# Side-chain changes in a minibinder against an Amycolatopsis STAS domain protein

Target, a STAS domain-containing protein from Amycolatopsis: MASGPESVSGFEIEALRRAGAVVVRVAGEVDLAAVPWLRRFLARALADRPALLVVDLSGVEFLGIRAVSELVRARRAAGEATQVRVVAPGGASLRPLTLAGVTREVSVTATLAQALADR

Starting binder, 73 residues: SDELFDAYDEKALEKFDVIVDLMSELDDRFHVKVRLNDKGDIYLYIYRDDDELVIYYEFSRDDFIREINEDDD

Computed backbone of the complex, before any changes:
């Protein structure tokens, strides 16, 4: 009997402020259809020039290679002006980042609280 | 075709940008959420103070395709 967990059907992304940081939270399947929205949310977050941008992938069930590329692009666009941290607890959120070498370019934490703590 | 899907995405992104730009001028307490379902429909939400939905908008991929076909008389 196949019943899925309580997960987002499709893709979901939101932007909010927490503790003075911009948080972009992503859930579900981040495939080709999601890429334009991921790019737009990251671009808008960086345009605000926050001291900290957190990309929270804890709800991600699949992270496609073009989505990983968008995270790298955002980290590089942030330069020294914006610190970028990624929340990736493991599994579908962390493994593609590790395989692509993204963990060498951006700080990764297991929880949002951890990402927000080092101010 | 890919051209139709690019145009669909562009239309939704343009609406998103307009809405978010307007809301940002009014108050920075808003947060924005986008959801895509398996059929390619796009849902835009803007909340105030985490739980008050202020703006809801949706794009139907089937409706967009239908509208394009009606305009090509």
């Amino acid at each position: 009997m196949a019943s899925g967990p309580e997960s987002v059907s499709g893709f979901e992304i939101e932007a909010l402020r927490r503790a003075g940081a911009v948080v972009v939270r992503v859930a579900g399947e981040v495939d080709l259809a999601a890429v334009p929205w991921l790019r737009r949310f990251l671009a808008r977050a960086l345009a605000d020039r926050p001291a900290l941008l957190v990309v929270d992938l804890s709800g991600v069930e699949f992270l496609g290679i073009r989505a990983v590329s968008e995270l790298v692009r955002a980290r590089r666009a942030a330069g020294e002006a914006t610190q970028v941290r990624v929340v990736a607890p493991g599994g579908a959120s962390l493994r593609p980042l590790t395989l692509a070498g993204v963990t060498r370019e951006v700080s990764v934490t297991a929880t949002l609280a951890q990402a927000l703590a080092d101010r | 075709s890919d051209e139709l899907f690019d145009a669909y995405d562009e239309k939704a992104l343009e609406k998103f940008d307009v809405i978010v730009d307007l809301m940002s001028e009014l108050d920075d307490r808003f947060h924005v959420k986008v959801r895509l379902n398996d059929k390619g429909d796009i849902y835009l939400y803007i909340y105030r103070d985490d739980d008050e939905l202020v703006i809801y908008y949706e794009f139907s991929r089937d409706d967009f395709i239908r509208e394009i076909n009606e305009d090509d008389d």

The site on the target has two parts: a strand running from F11 to R18, and a helix presenting A33, P36, W37, R40, F41 and R44. The binder's first strand pairs with the target strand, using backbone hydrogen bonds from binder residues 32, 34 and 36 to target A15, I13 and F11, respectively. Its first helix lies against the target helix.

All structures and binding effects here are model predictions, so experiments could show something different. Each variant is built on the current lead, initially the starting binder, and compared with it.

## D21W

Binder D21, in the first helix, forms a salt bridge with target R44. With tryptophan here, computed binding goes down sharply. W21 rests against R44 but cannot balance its charge, and binder A12 and F16 lose contacts with the target helix. The lost charge pairing and added bulk may both contribute.

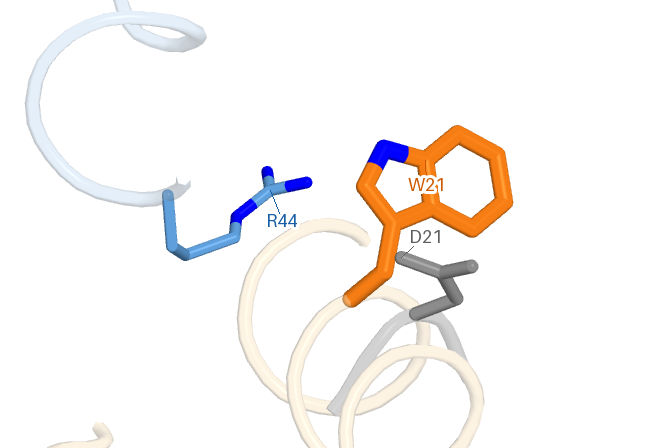
D21W near target R44, with the old side chain gray, the new one orange and the target's residues blue. These views use one predicted model apiece and draw its polar contacts as dashes; a bond that most other predictions lack is treated as absent in the text.

## L13A + I42Q

Binder L13 lies against target W37 and R40, while I42 reaches W37 from the binder's second strand. The pair is predicted to be very harmful. A13 keeps only R40, and binder A12 also loses W37. Q42 still touches the tryptophan and hydrogen-bonds to it, but that apparently cannot make up for thinner nonpolar cover. Neither change can be blamed individually.

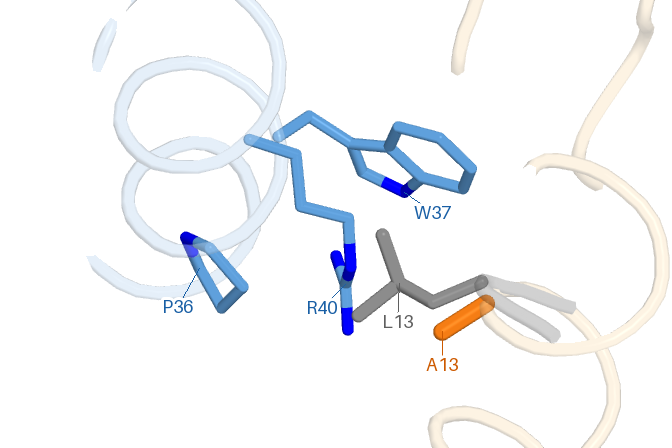
L13A beside target P36, W37 and R40.

## A12D

The methyl group of binder A12 touches target W37. Aspartate sends computed binding down steeply. D12 finds no stable partner, and further along the helix, binder F16 and D17 let go of target R44. A carboxylate is costly to bury against an aromatic ring, which may shift the helix.

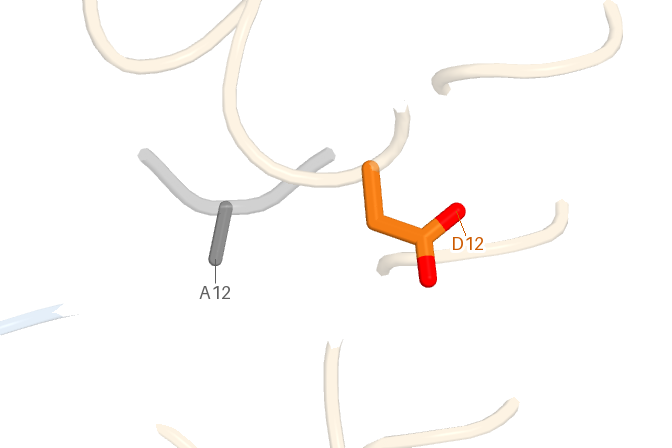
A12D, with the old binder overlaid on the new pose and no target residue near enough to draw.

## L13I + K33E

Binder L13 contacts target W37 and R40. On the binder's pairing strand, K33 lies along target E12 and E14, forming a salt bridge with E12. Computed binding goes down a long way. The binder adopts a different pose, with I13 making no lasting contact and E33 pairing with target R95. Repulsion from the two target glutamates is a plausible cause, though this variant cannot separate the changes.

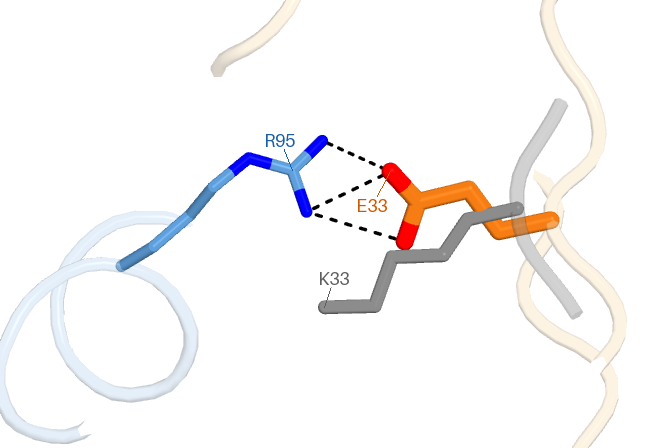
K33E and target R95, with the old binder overlaid on the new pose.

## L44M

Binder L44, in the second strand, touches target W37. Methionine is predicted to be harmless but no improvement, so it is not kept. M44 preserves the contact, as suits a flexible nonpolar side chain of similar size.

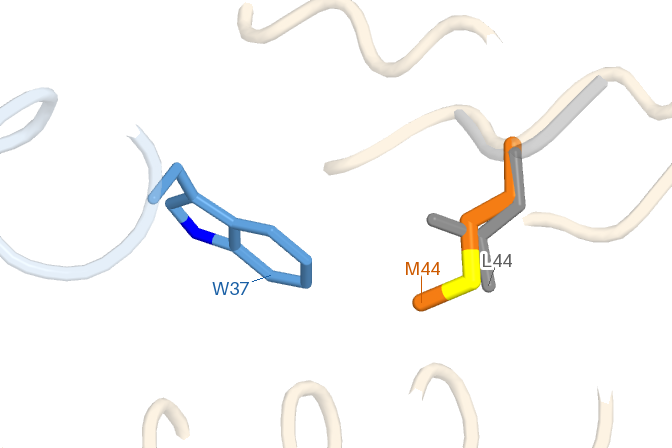
L44M next to target W37.

## V34Y

Binder V34 pairs through its backbone with target I13 and sets its side chain against W37 and F41. The predicted harm from tyrosine is large. No reliable binding pose emerges, so there are no new contacts to interpret. The space by those two rings probably fits valine but not a large aromatic group.

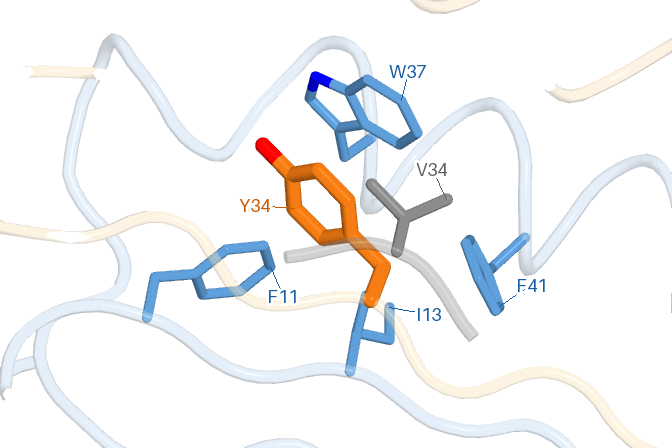
V34Y among target F11, I13, W37 and F41.

## L36V

Binder L36 makes a backbone hydrogen bond to target F11, and its side chain touches F11, A33 and W37. Shortening it to valine makes computed binding go down. V36 retains both interactions with F11 but loses A33 and W37, suggesting that leucine's reach links the target's strand and helix.

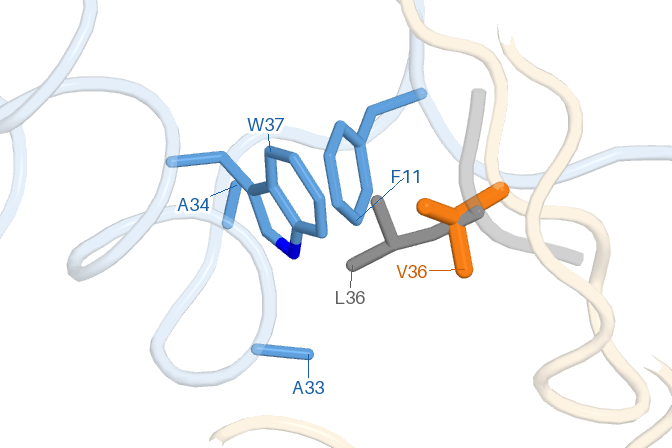
L36V with target F11, A33, A34 and W37.

## D21R

This change reverses the charge of binder D21, the salt-bridge partner of target R44. It is predicted to be harmful. R21 has no consistent target contact, and binder F16 and D17 lose R44 too. Like charges probably repel here. Taken with D21W, this suggests that the acid helps hold the helix against R44.

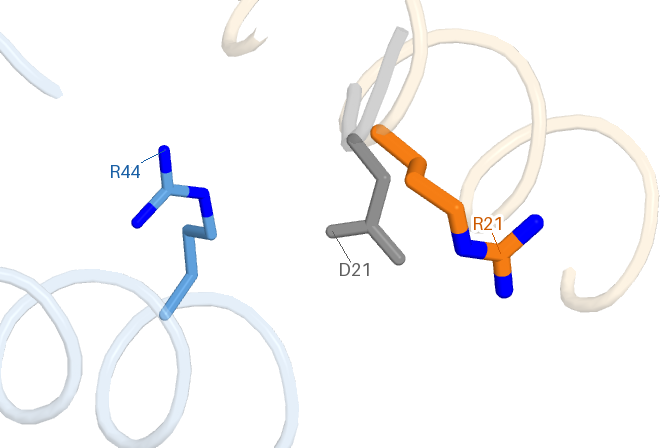
D21R near target R44.

## L36R

Arginine replaces binder L36 and its nonpolar contacts with target F11, A33 and W37. Computed binding goes down. Like valine, R36 keeps the backbone bond and side-chain contact with F11 while missing A33 and W37. Length alone seems insufficient, and a charged tip is probably ill suited to this nonpolar recess.

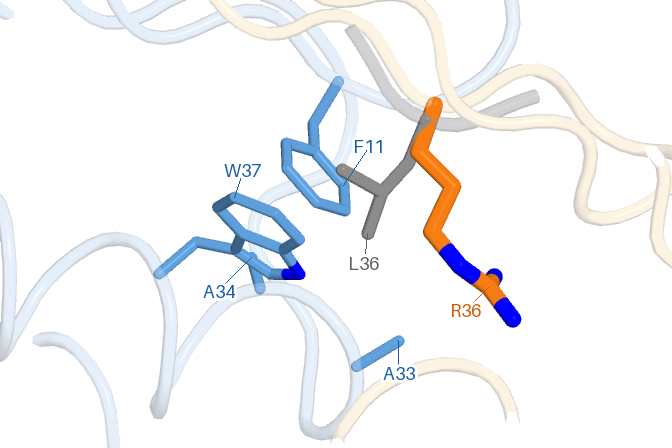
L36R with target F11, A33, A34 and W37.

## V32P

Binder V32 hydrogen-bonds through its backbone to target A15 and touches F41. With proline, computed binding goes up, and this variant becomes the current lead. P32 keeps both interactions and adds a nonpolar contact with A15, although binder F16 loses R44. Proline has no backbone NH to donate, but its carbonyl can still accept a hydrogen bond. Its ring may improve the fit while stiffening this end of the strand.

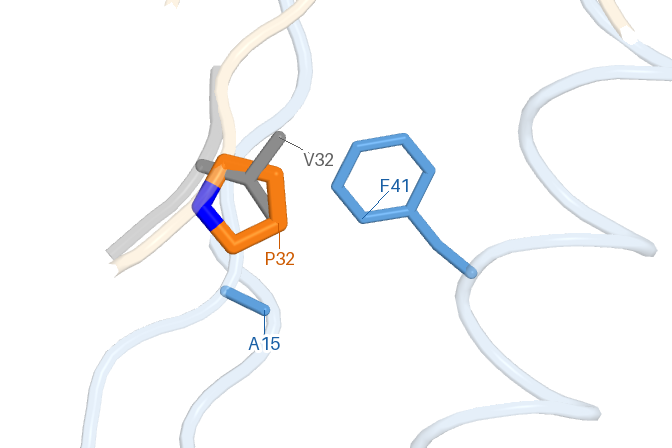
V32P against target A15 and F41.

## D38E

Binder D38 sits in a loop and only grazes target S9. Computed binding holds about level with glutamate, and the current lead stays. E38 is just as loosely engaged, so the extra methylene seems to matter little at this edge.

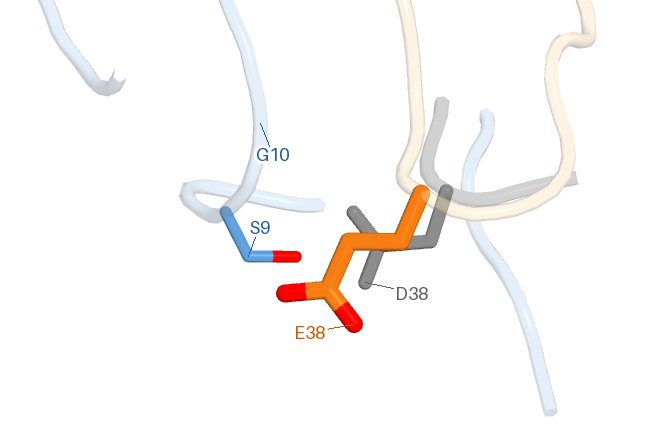
D38E near target S9 and G10.

## L13I

Binder L13, which touches target W37 and R40, now changes on its own. Isoleucine is predicted to be harmless, with no gain to carry forward. I13 keeps both contacts and also reaches target P36. This points toward K33E as the trouble in the earlier pair, although that variant lacked P32.

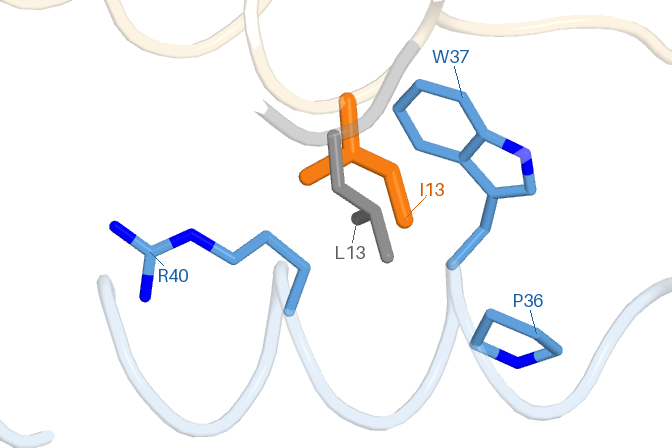
L13I beside target P36, W37 and R40.

## F16Y + L36F

In the current lead, binder F16 touches target W37, R40 and F41, while binder L36 meets F11, A33 and W37. Together the changes are predicted to be strongly harmful. Yet both new residues keep their contacts, and Y16 adds R44, so the contacts do not explain the drop. Crowding or a buried hydroxyl is possible, but neither change is isolated.

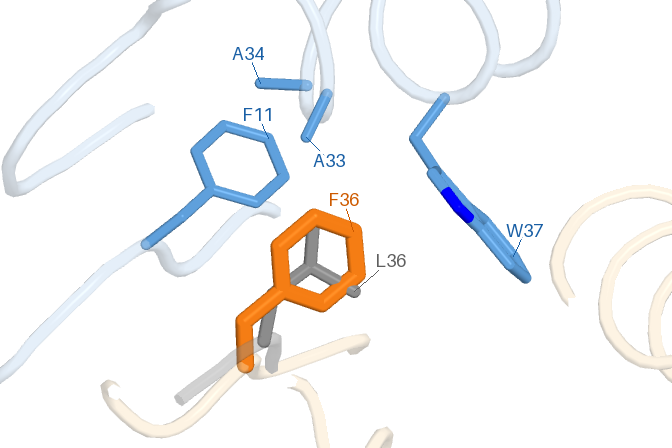
L36F with target F11, A33, A34 and W37.

## F16L

The ring of binder F16 spans target W37, R40 and F41. Swapping it for leucine brings computed binding down. L16 still meets both aromatic residues but misses R40. A broad, flat ring probably covers this stretch of the target helix better than a smaller aliphatic group.

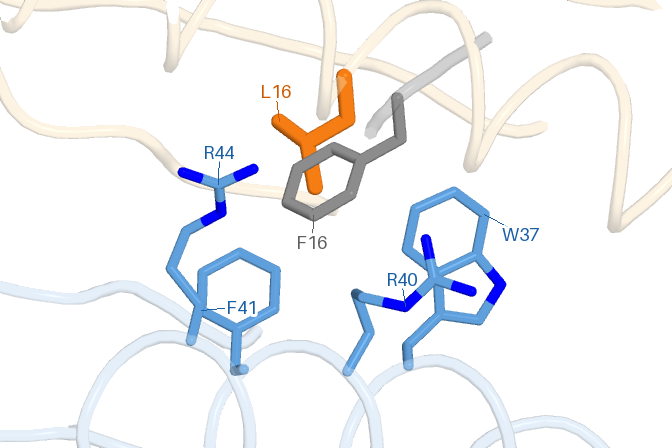
F16L facing target W37, R40, F41 and R44.

## L13Q + F16L

Binder L13 and F16 both touch target W37 and R40, with F16 also reaching F41. Here computed binding goes down heavily. Q13 only brushes P36 and R40, L16 retains just W37, and binder D17 separates from target R44. The loss exceeds that of F16L alone, suggesting that polar glutamine further loosens the helix, at least in this combination.

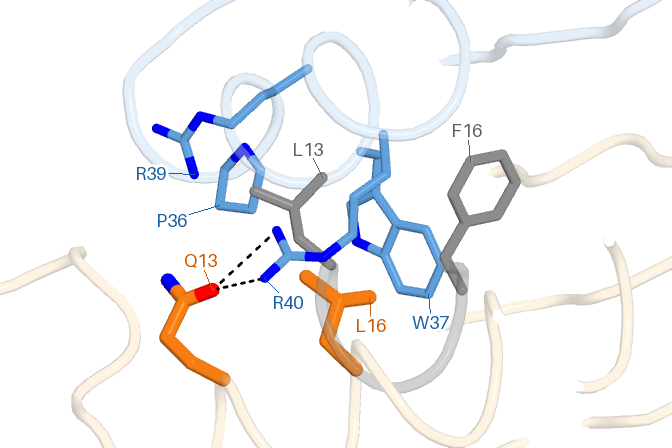
L13Q + F16L near target P36, W37, R39 and R40, with the old binder overlaid on the new pose.

## V34S + L36Y

Binder V34 and L36 pair with target I13 and F11, and both side chains touch W37. The combination is predicted to be severely harmful, and it yields no dependable pose. Serine removes nonpolar surface while tyrosine adds bulk and a hydroxyl, so either could upset the strand's fit.

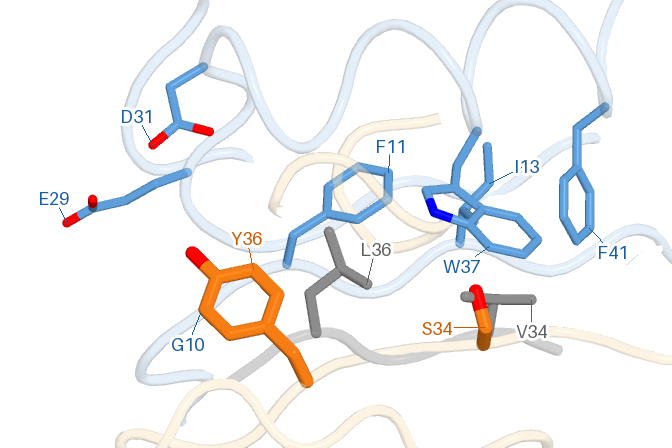
V34S + L36Y overlaid on the earlier design's pose, with target residues including F11, I13, W37 and F41.

## D17E + L36I

Binder D17 forms salt bridges with target R40 and R44, also resting against R40 and making a backbone-mediated hydrogen bond with R44. Binder L36 touches target F11, A33 and W37. The two changes take computed binding down. E17 keeps only the salt bridges, I36 misses A33, and binder L13 and F16 lose R40. Preserving charge and nonpolar character apparently does not preserve fit, though each change's share is unknown.

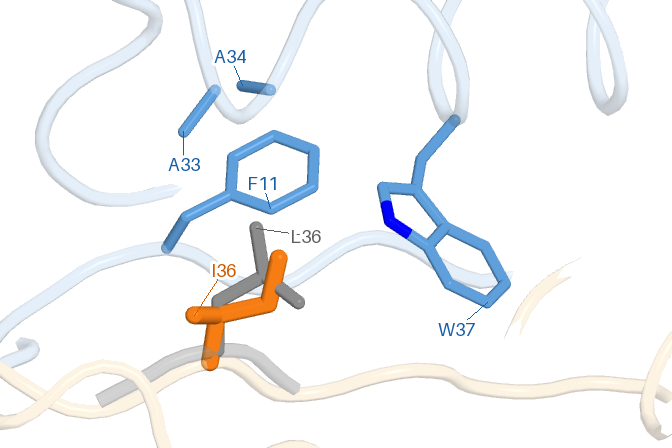
L36I from the D17E + L36I variant, with target F11, A33, A34 and W37.

## P32A + L36I

Binder P32 touches target A15 and F41, and binder L36 contacts F11, A33 and W37. This pair is predicted to be harmful. A32 keeps the backbone bond and F41 but gives up the nonpolar contact with A15. I36 again misses target A33, and binder K33 loses its salt bridge to E12. Any of these losses could contribute.

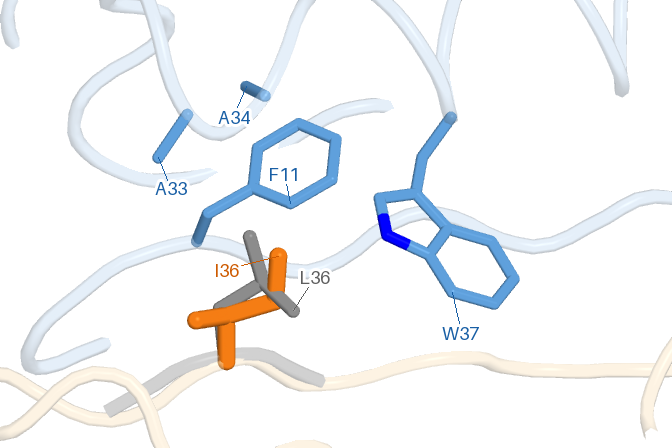
L36I from the P32A + L36I variant, with target F11, A33, A34 and W37.

## D9Q + I65T

Binder D9, early in the first helix, makes only glancing contact with target P36. I65, in the binder's second helix, has no regular target contact. The pair is predicted to be helpful and becomes the current lead.

Q9 lies against target P36 and W37, while T65 stays clear of the interface. Binder F5, L13 and H31 gain contacts with target A33, P36 and R17, respectively, although binder L44 loses W37. A longer, uncharged side chain plausibly suits this nonpolar patch better than aspartate, but an indirect effect of I65T cannot be excluded.

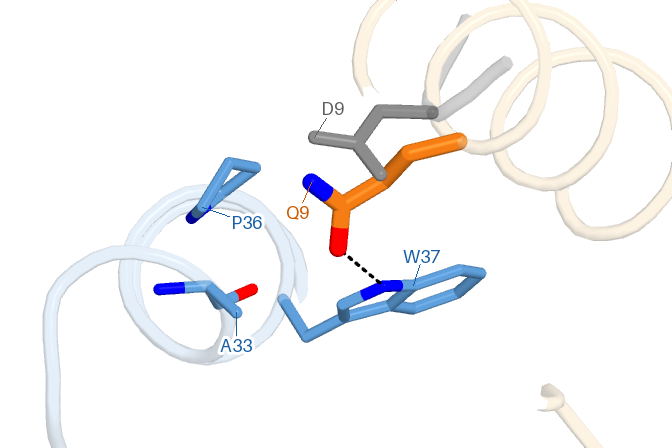
D9Q beside target A33, P36 and W37.

## The final design

The best design overall carries D9Q + V32P + I65T. Its computed binding is far above that of the starting binder, and its interface is predicted with confidence.

Final binder: SDELFDAYQEKALEKFDVIVDLMSELDDRFHPKVRLNDKGDIYLYIYRDDDELVIYYEFSRDDFTREINEDDD

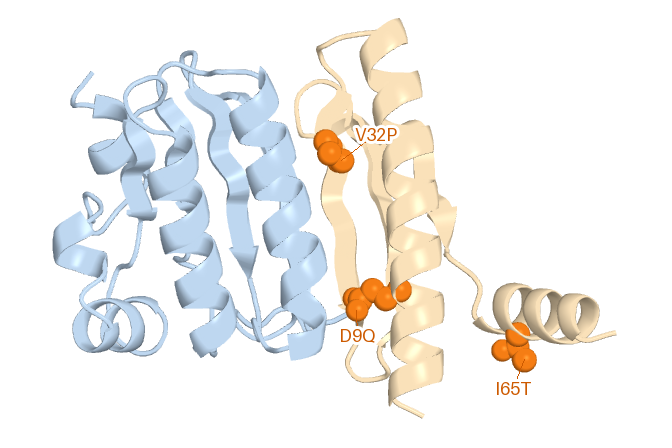
The final complex, with the target pale blue, the binder pale orange and side chains that differ from the start shown as orange spheres.

## What this target wants from a binder

The predictions favor close nonpolar cover around target W37 and F41. On the binder helix, that means a small alanine at 12, leucine or isoleucine at 13 and phenylalanine at 16. Glutamine at 9 extends the cover, though its predicted benefit appears only alongside I65T. The binder's second strand contributes I42 and accepts leucine or methionine at 44.

Along the target's strand, the predictions favor backbone pairing from binder P32, V34 and L36. Shape seems to matter here, since no variant replacing V34 or L36 matches its parent in computed binding.

Complementary charges complete the modelled interface: binder D17 and D21 face the target's R40 and R44 patch, and binder K33 faces target E12. The predictions argue against reversing the charge at 21 or, less directly, at 33. They also disfavor an acid at 12, tryptophan at 21, tyrosine at 34, and trading the nonpolar side chains around target W37 for smaller or polar ones.